Mutating a nanobody against an Agriterribacter response regulator

The target is a response regulator from Agriterribacter, or possibly one domain of it.

Target sequence: MTGKKIFILDDDRDILDSMRMVLEFKGYTIHTSASVENLKHISEKDPDLLLIDLWMSGVDGSDICRQLKNNTQTRHIPVVIISANANIKELSLNCKADGYLSKPFEIDELLSTVQRYTSNT

Starting nanobody sequence: QVQLQESGGGLVQPGGSLRLSCAASGSIFSDSVFGWYRQDPGKGRELVALITRSGRLIYAGSVKGRFTISRDNAKNTVYLEMSSLKPEDTAVYYCNAFRRINGTSSPNFWGQGTQVTVSS

The two are predicted to dock like this:
């Protein structure tokens, strides 16, 4: 759990900082981005887990998830999508995400989700 | 030099209520996500509630419905209203201010802690 790298793609600064607060305290290394240009950087960062918000300004996070899963350099990285959408389970299956986290979430839900997808090698 | 000062701890019987306060400097207050952590002797600190700059609230499941975090921007103060207190809530409670600097992990700012003891 400690030392694992989490990349978070979300354009909401409040949510990013709240997730950083929760996760950095537990020893995770957090990289964040608000923009799709950071697809170039995901392969370079080679994170242990990607958290992707589905609804970013001007961008569909499900498309990003599909791109990552179709790319040989990134498809091995676990992806968890994050959304308030009631259909998040169906959306996660359609974009081939490894899991999902519904908004609003509790601190324990965030921690257990991240632990689940960073504990399995 | 940022200082966070907690107050409001004490001894209370099960089912009782307390309000914790955390006073912060104005510049740190406006730019921070605030959290209340708690710690039993010999154990790690556990985040129980946080409040974002815009007022969004996130709780641990163990305290949801019993604890309320809030912020008063006029007083640069964060509160934790605790009700229906249980012996398991006994801990030192710490206020923490989290902020991001230049896209890197920020230094956390901690208070000195305030003891809450729930016993009959």
């Amino acid at each position: 759990m400690t030392g694992k790298k989490i990349f978070i793609l979300d354009d909401d600064r409040d949510i990013l900082d709240s997730m950083r607060m929760v996760l950095e305290f537990k020893g995770y290394t957090i990289h964040t981005s608000a923009s799709v240009e950071n697809l170039k950087h995901i392969s370079e960062k080679d994170p242990d887990l990607l958290l992707i918000d589905l609804w970013m300004s001007g961008v569909d996070g499900s498309d990003i998830c599909r791109q990552l899963k179709n790319n040989t350099q990134t498809r091995h990285i676990p992806v968890v999508i994050i959304s308030a959408n009631a259909n998040i389970k169906e959306l996660s299956l359609n974009c081939k995400a490894d899991g999902y986290l519904s908004k609003p979430f509790e601190i324990d839900e965030l921690l257990s989700t991240v632990q689940r997808y960073t504990s399995n090698t | 030099q940022v200082q966070l000062q907690e107050s409001g701890g004490g001894l209370v019987q099960p089912g009782g209520s307390l309000r914790l306060s955390c006073a912060a400097s104005g510049s740190i207050f406006s730019d921070s996500v605030f959290g209340w952590y708690r710690q039993d002797p010999g154990k790690g600190r556990e985040l129980v509630a946080l409040i974002t700059r815009s007022g969004r609230l996130i709780y641990a499941g163990s305290v949801k419905g019993r604890f309320t975090i809030s912020r008063d921007n006029a007083k640069n103060t964060v509160y934790l209203e605790m009700s229906s207190l249980k012996p398991e809530d006994t801990a030192v409670y710490y206020c923490n201010a989290f902020r991001r600097i230049n896209g890197t992990s920020s230094p956390n700012f901690w208070g000195q802690g305030t003891q809450v003891t729930v016993s009959s």

The starting site centers on a target helix bearing charged R13, D14, D17, R20 and E24 and hydrophobic M21, V22 and F25, and extends to F105 through D108. Numbering is sequential along each chain, rather than by an antibody scheme. All structures and binding outcomes here are computer predictions, not measurements. Each candidate mutates the current lead, initially the starting nanobody, and is compared with it.

Candidate 1. What do T52K in CDR2 and F98K in CDR3 do? Prediction: The pair is expected to hurt greatly. In the lead, T52 hydrogen-bonds to target D14, and F98 rests against target D17, R20 and M21. The mutant cannot be placed reliably, so its contacts are unknown, though lysine is plausibly a poor substitute for a ring covering methionine.

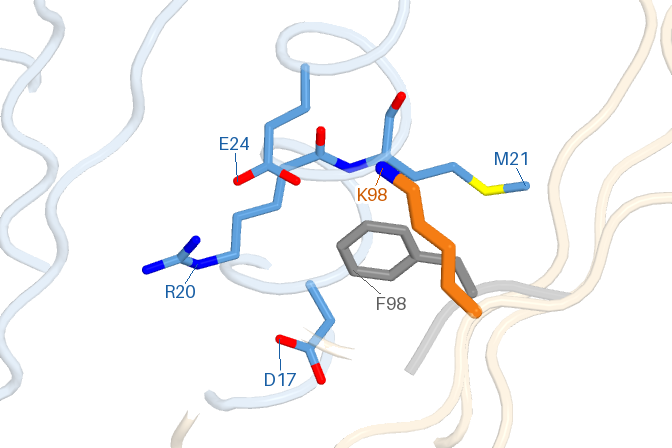
F98K laid onto the earlier pose near target D17, R20, M21 and E24, with the old side chain gray, the new one orange and target residues blue. Each close-up shows one of several predicted models, with close polar atoms joined by dashes; only those that persist from model to model count as bonds in the text.

Candidate 2. How do F98V and R100H, both in CDR3, fare? Prediction: The modelled interaction gets much weaker. V98 keeps target M21 but loses D17 and R20. H100 leaves behind arginine's like-charge approach to target R20 and hydrogen-bonds to D17, yet binder N96 and S105 lose contacts. Valine may cover too little of the helix.

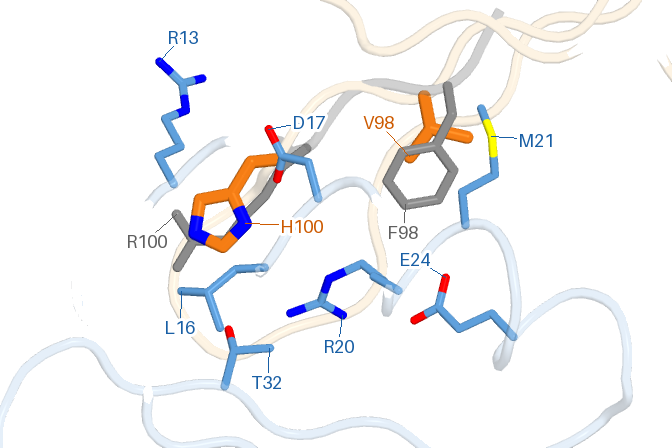
R100H and F98V near target R13, D17, R20 and M21.

Candidate 3. What follows from R53K in CDR2 and S105M in CDR3? Prediction: Predicted binding is weaker. R53 forms salt bridges with target D14 and D17, whereas K53 keeps only the latter. M105 lies against target R20 and E24 but lacks serine's hydrogen bond to E24. Either polar loss could matter.

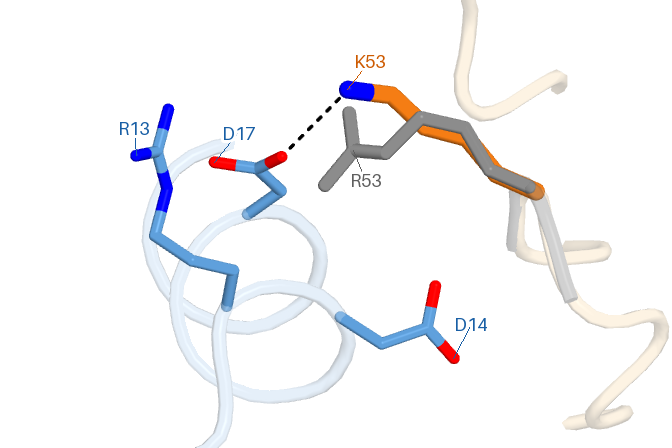
R53K near target R13, D14 and D17.

Candidate 4. What about F34W in CDR1 with F98N in CDR3? Prediction: This is expected to be a much weaker binder. F34 only grazes target M21, and W34 makes no lasting contact. Small, polar N98 retains target M21 but loses D17 and R20, and several CDR2 contacts disappear. The result again suggests that position 98 needs hydrophobic bulk.

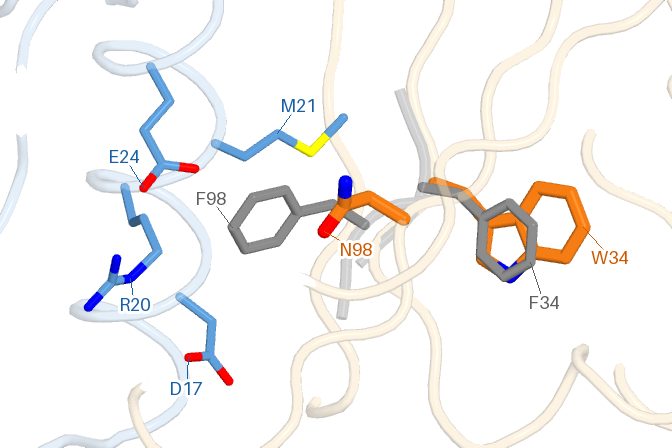
F98N and F34W near target D17, R20, M21 and E24.

Candidate 5. How does F34M in CDR1 combine with Y59H in CDR2? Prediction: Predicted binding is about the same, and the lead stays. M34 skims target M21 as phenylalanine does. H59 preserves the backbone-to-backbone hydrogen bond with target I107, which does not directly involve the side chain.

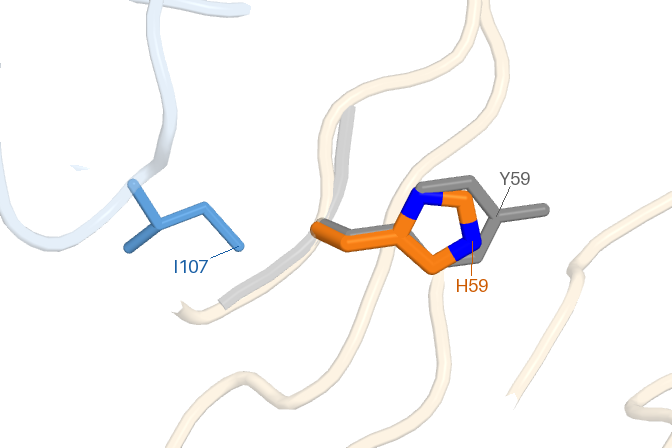
Y59H beside target I107.

Candidate 6. What happens with S54G and I58L, both in CDR2? Prediction: The modelled interaction gets stronger, and this becomes the current lead. G54 gives up serine's side-chain hydrogen bond to target D14 but keeps the backbone one. L58 holds target F105 and I107 while releasing E106. Binder T52 gains target S18, although R53 loses its D14 salt bridge and F98 its D17 contact. The loop may sit more comfortably, but neither mutation can be credited alone.

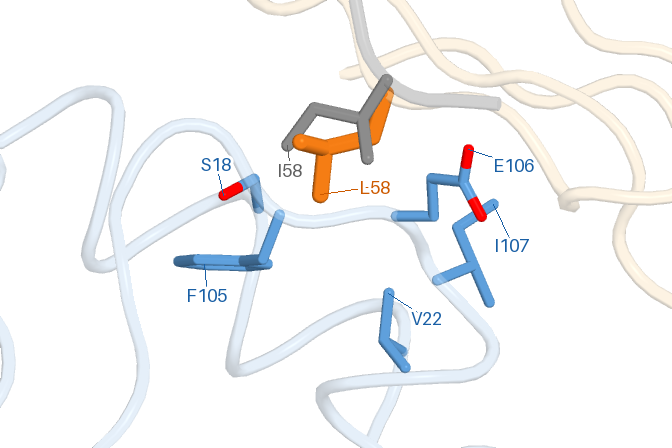
I58L near target S18, V22, F105, E106 and I107.

Candidate 7. What do G103D and T104D do in CDR3? Prediction: The modelled interaction is essentially unchanged, so the lead stays. G103 has no stable contact, and D103 merely brushes target R20, I30 and T32. D104 loses threonine's faint touch on target R20. Neither new charge finds a firm partner.

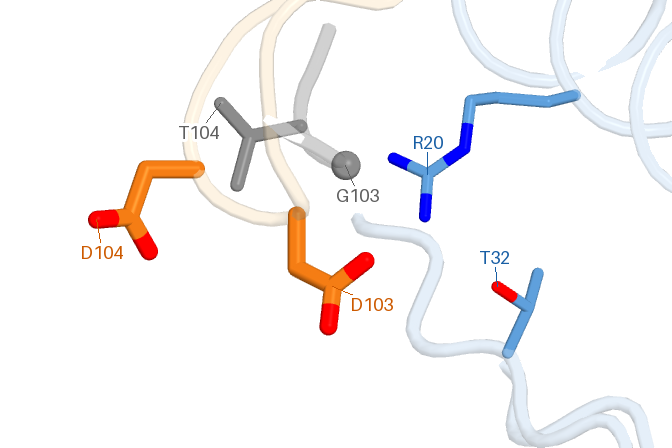
G103D and T104D near target R20 and T32, with the old binder laid onto the new pose.

Candidate 8. How do R53F and G54D in CDR2 fare? Prediction: Predicted binding is far weaker. F53 removes a positive charge near target R13 but hardly reaches D14. D54 keeps the backbone hydrogen bond to target D14 while pressing its own carboxylate close to it. Repulsion between the acids is a likely contributor.

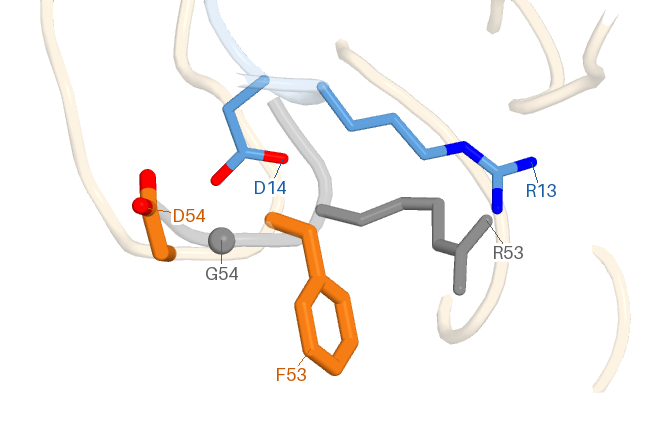
R53F and G54D near target R13 and D14.

Candidate 9. What comes of L58I in CDR2 with N96L in CDR3? Prediction: The combination is expected to hurt. Restored I58 keeps target I107 but trades F105 for E106. L96 adds target F25 to asparagine's M21 contact, while framework Y37 loses M21 and W110 loses F25. Leucine at 96 may displace useful packing rather than add to it.

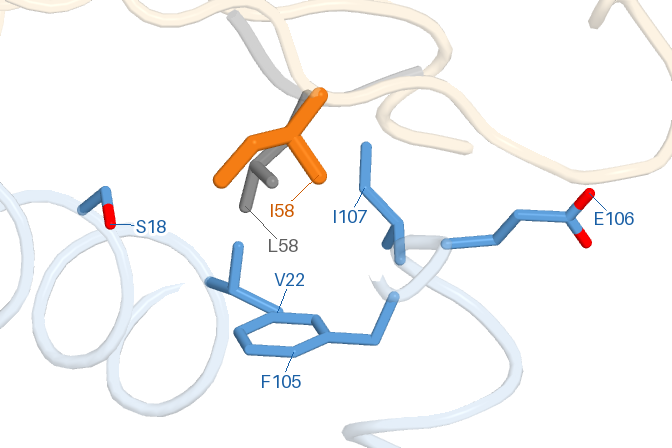
L58I near target F105, E106 and I107.

Candidate 10. What about Y59I in CDR2 and R100D in CDR3? Prediction: The modelled interaction gets weaker. The backbone hydrogen bond at 59 moves from target I107 to E106. R100 pairs with target D17 while close to positive R13 and R20; D100 instead pairs with R20 while close to negative D17. Reversing the charge seems to exchange one conflict for another, and binder V33 also loses target M21.

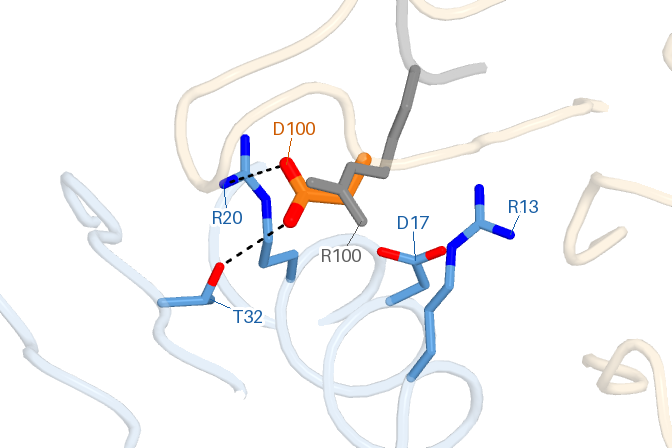
R100D near target R13, D17 and R20.

Candidate 11. How does T52H in CDR2 combine with F98Y in CDR3? Prediction: This is expected to be a weaker binder. H52 keeps threonine's hydrogen bond to target D14 and adds one to D17, but loses S18. Y98 retains the ring's contacts and hydrogen-bonds to target E24. However, binder G54 loses target D14 and N96 loses M21, so the larger side chains may unsettle their neighbors.

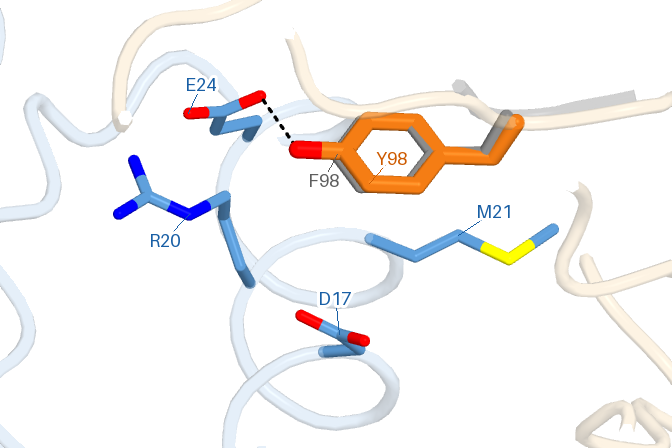
F98Y near target D17, R20, M21 and E24.

Candidate 12. What follows from F34V in CDR1 and S105K in CDR3? Prediction: Predicted binding is weaker. V34, like phenylalanine, only grazes target M21. K105 turns a glancing contact with target E24 into a salt bridge, but binder N96 loses M21. An exposed ion pair may be worth little, and shrinking residue 34 could disturb the nanobody's core.

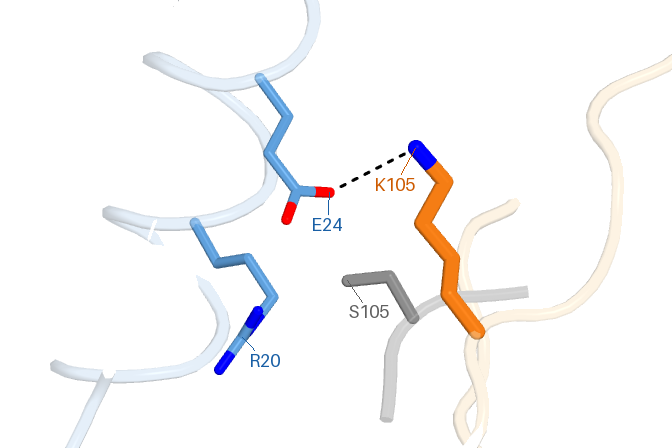
S105K near target R20 and E24.

Candidate 13. What happens with G103D and P107T in CDR3? Prediction: This is expected to be a stronger binder, and it becomes the current lead. Where glycine has no lasting contact, D103 forms a salt bridge with target R13 and grips strand residue T32 through backbone and side-chain hydrogen bonds. Neither proline nor threonine at 107 engages the target steadily. Because D103 makes no such bonds in candidate 7, removing proline may free the loop, or keeping T104 may matter.

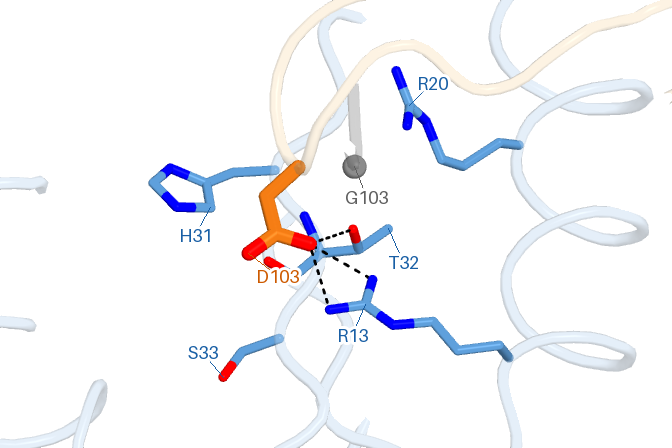
G103D near target R13, R20, H31 and T32, with the old binder laid onto the new pose.

Candidate 14. What do G35S in CDR1 and G55V in CDR2 do? Prediction: They are expected to hurt. S35 presses on target M21, which glycine only skims, while V55 remains marginal to target D14. Binder V33 loses target M21, R45 loses F25, and R56 loses its D14 salt bridge. Replacing the glycines may crowd the interface or strain the backbone.

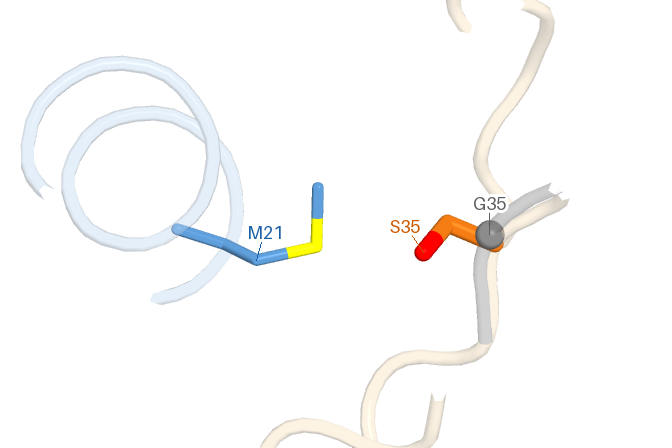
G35S beside target M21.

Candidate 15. How do R56Y and L57T in CDR2 fare? Prediction: Predicted binding holds about level, and the lead stays. Y56 gives up arginine's salt bridges to target D12 and D14, keeps I15 and adds S18. T57 loses leucine's faint contact with target E106. Packing may compensate, or those salt bridges may contribute little.

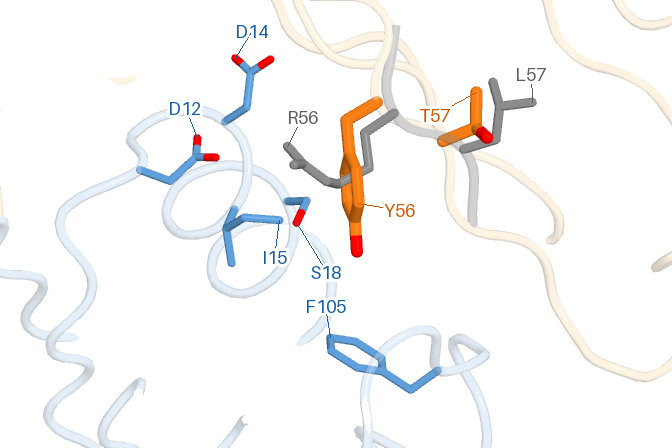
R56Y and L57T near target D12, D14, I15 and S18.

Candidate 16. What about F98L and T104D in CDR3? Prediction: The modelled interaction is much the same, leaving the lead in place. L98 loses target D17 but keeps R20 and M21, unlike valine or asparagine. D104 preserves threonine's contact with target H31, adding a hydrogen bond there and a salt bridge to target K45. Leucine may be large enough, or D104 may offset a loss.

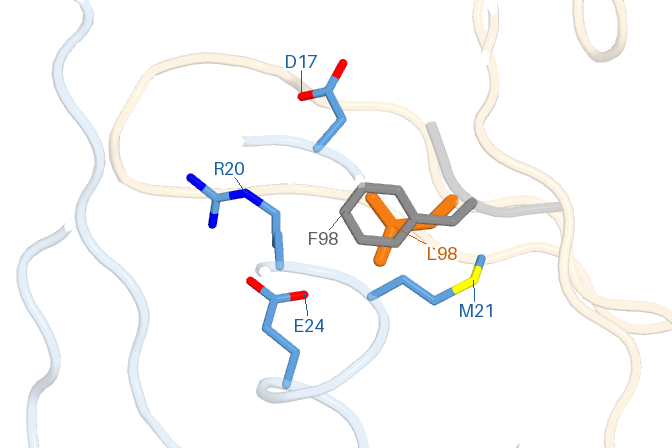
F98L near target D17, R20, M21 and E24.

Candidate 17. What comes of V33P in CDR1 with D103R in CDR3? Prediction: The modelled interaction gets weaker. P33 keeps target M21 but loses D17. R103 forfeits aspartate's salt bridge to target R13 and its hydrogen bonds to T32, only brushing the strand. A positive charge probably suits this spot poorly, though proline may share the blame.

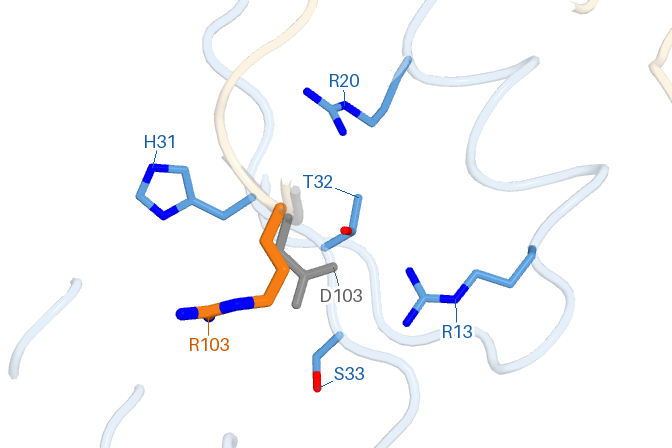
D103R near target R13, R20, H31 and T32.

Candidate 18. How do G55Q and R56Q in CDR2 fare? Prediction: No clear change in binding is expected, so the lead stays. Q55 grazes target D14 as glycine does. Q56 keeps target I15 without the D12 and D14 salt bridges. Together with candidate 15, this suggests that the charge at 56 is dispensable.

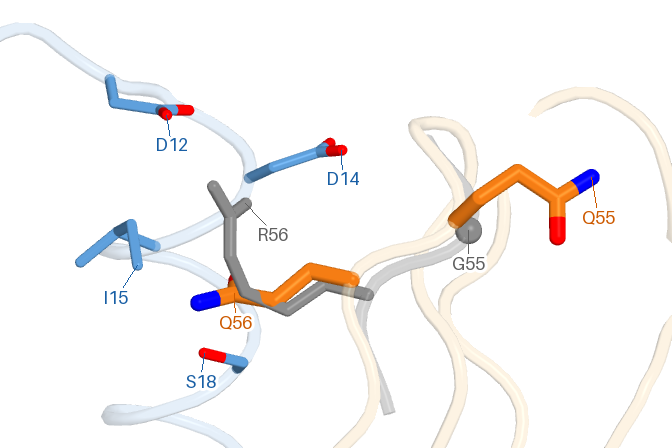
R56Q and G55Q near target D12, D14, I15 and S18.

The best design overall is candidate 13, carrying S54G, I58L, G103D and P107T. Its modelled interface is confident, and its predicted binding is much stronger than the starting nanobody's.

Final sequence: QVQLQESGGGLVQPGGSLRLSCAASGSIFSDSVFGWYRQDPGKGRELVALITRGGRLLYAGSVKGRFTISRDNAKNTVYLEMSSLKPEDTAVYYCNAFRRINDTSSTNFWGQGTQVTVSS

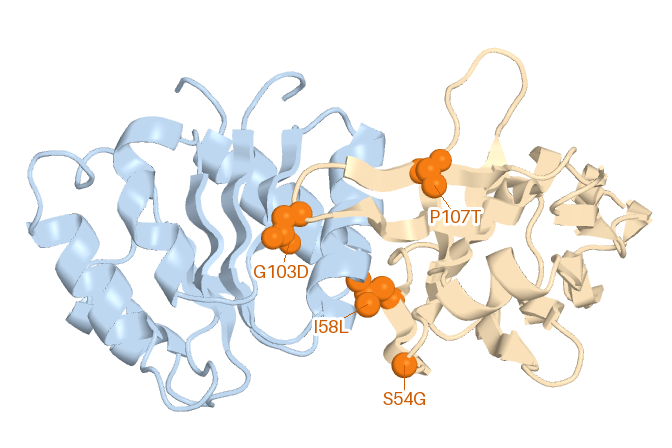
The final complex, with the target pale blue, the binder pale orange and side chains that differ from the start as orange spheres.

What does this target want from a binder? The predictions favor close coverage of target M21, V22 and F25, supplied by binder V33, Y37, R45, L47, L50, N96, F98 and W110. Position 98 appears to need a sizable hydrophobic side chain, phenylalanine or perhaps leucine. In CDR2, they favor compact T52 and G54 hydrogen-bonding to target D14, L58 against target F105 and I107, and the backbone of 59 bonded to I107. In CDR3, they favor R100 pairing with target D17, and D103, accompanied by T107, reaching target R13 and T32.

The predictions disfavor lysine, valine or asparagine at binder position 98, an acid at 54 or 100, arginine at 103, and added contacts that cost existing packing on target M21 or F25. Because every candidate pairs mutations, these preferences for single positions remain inferences.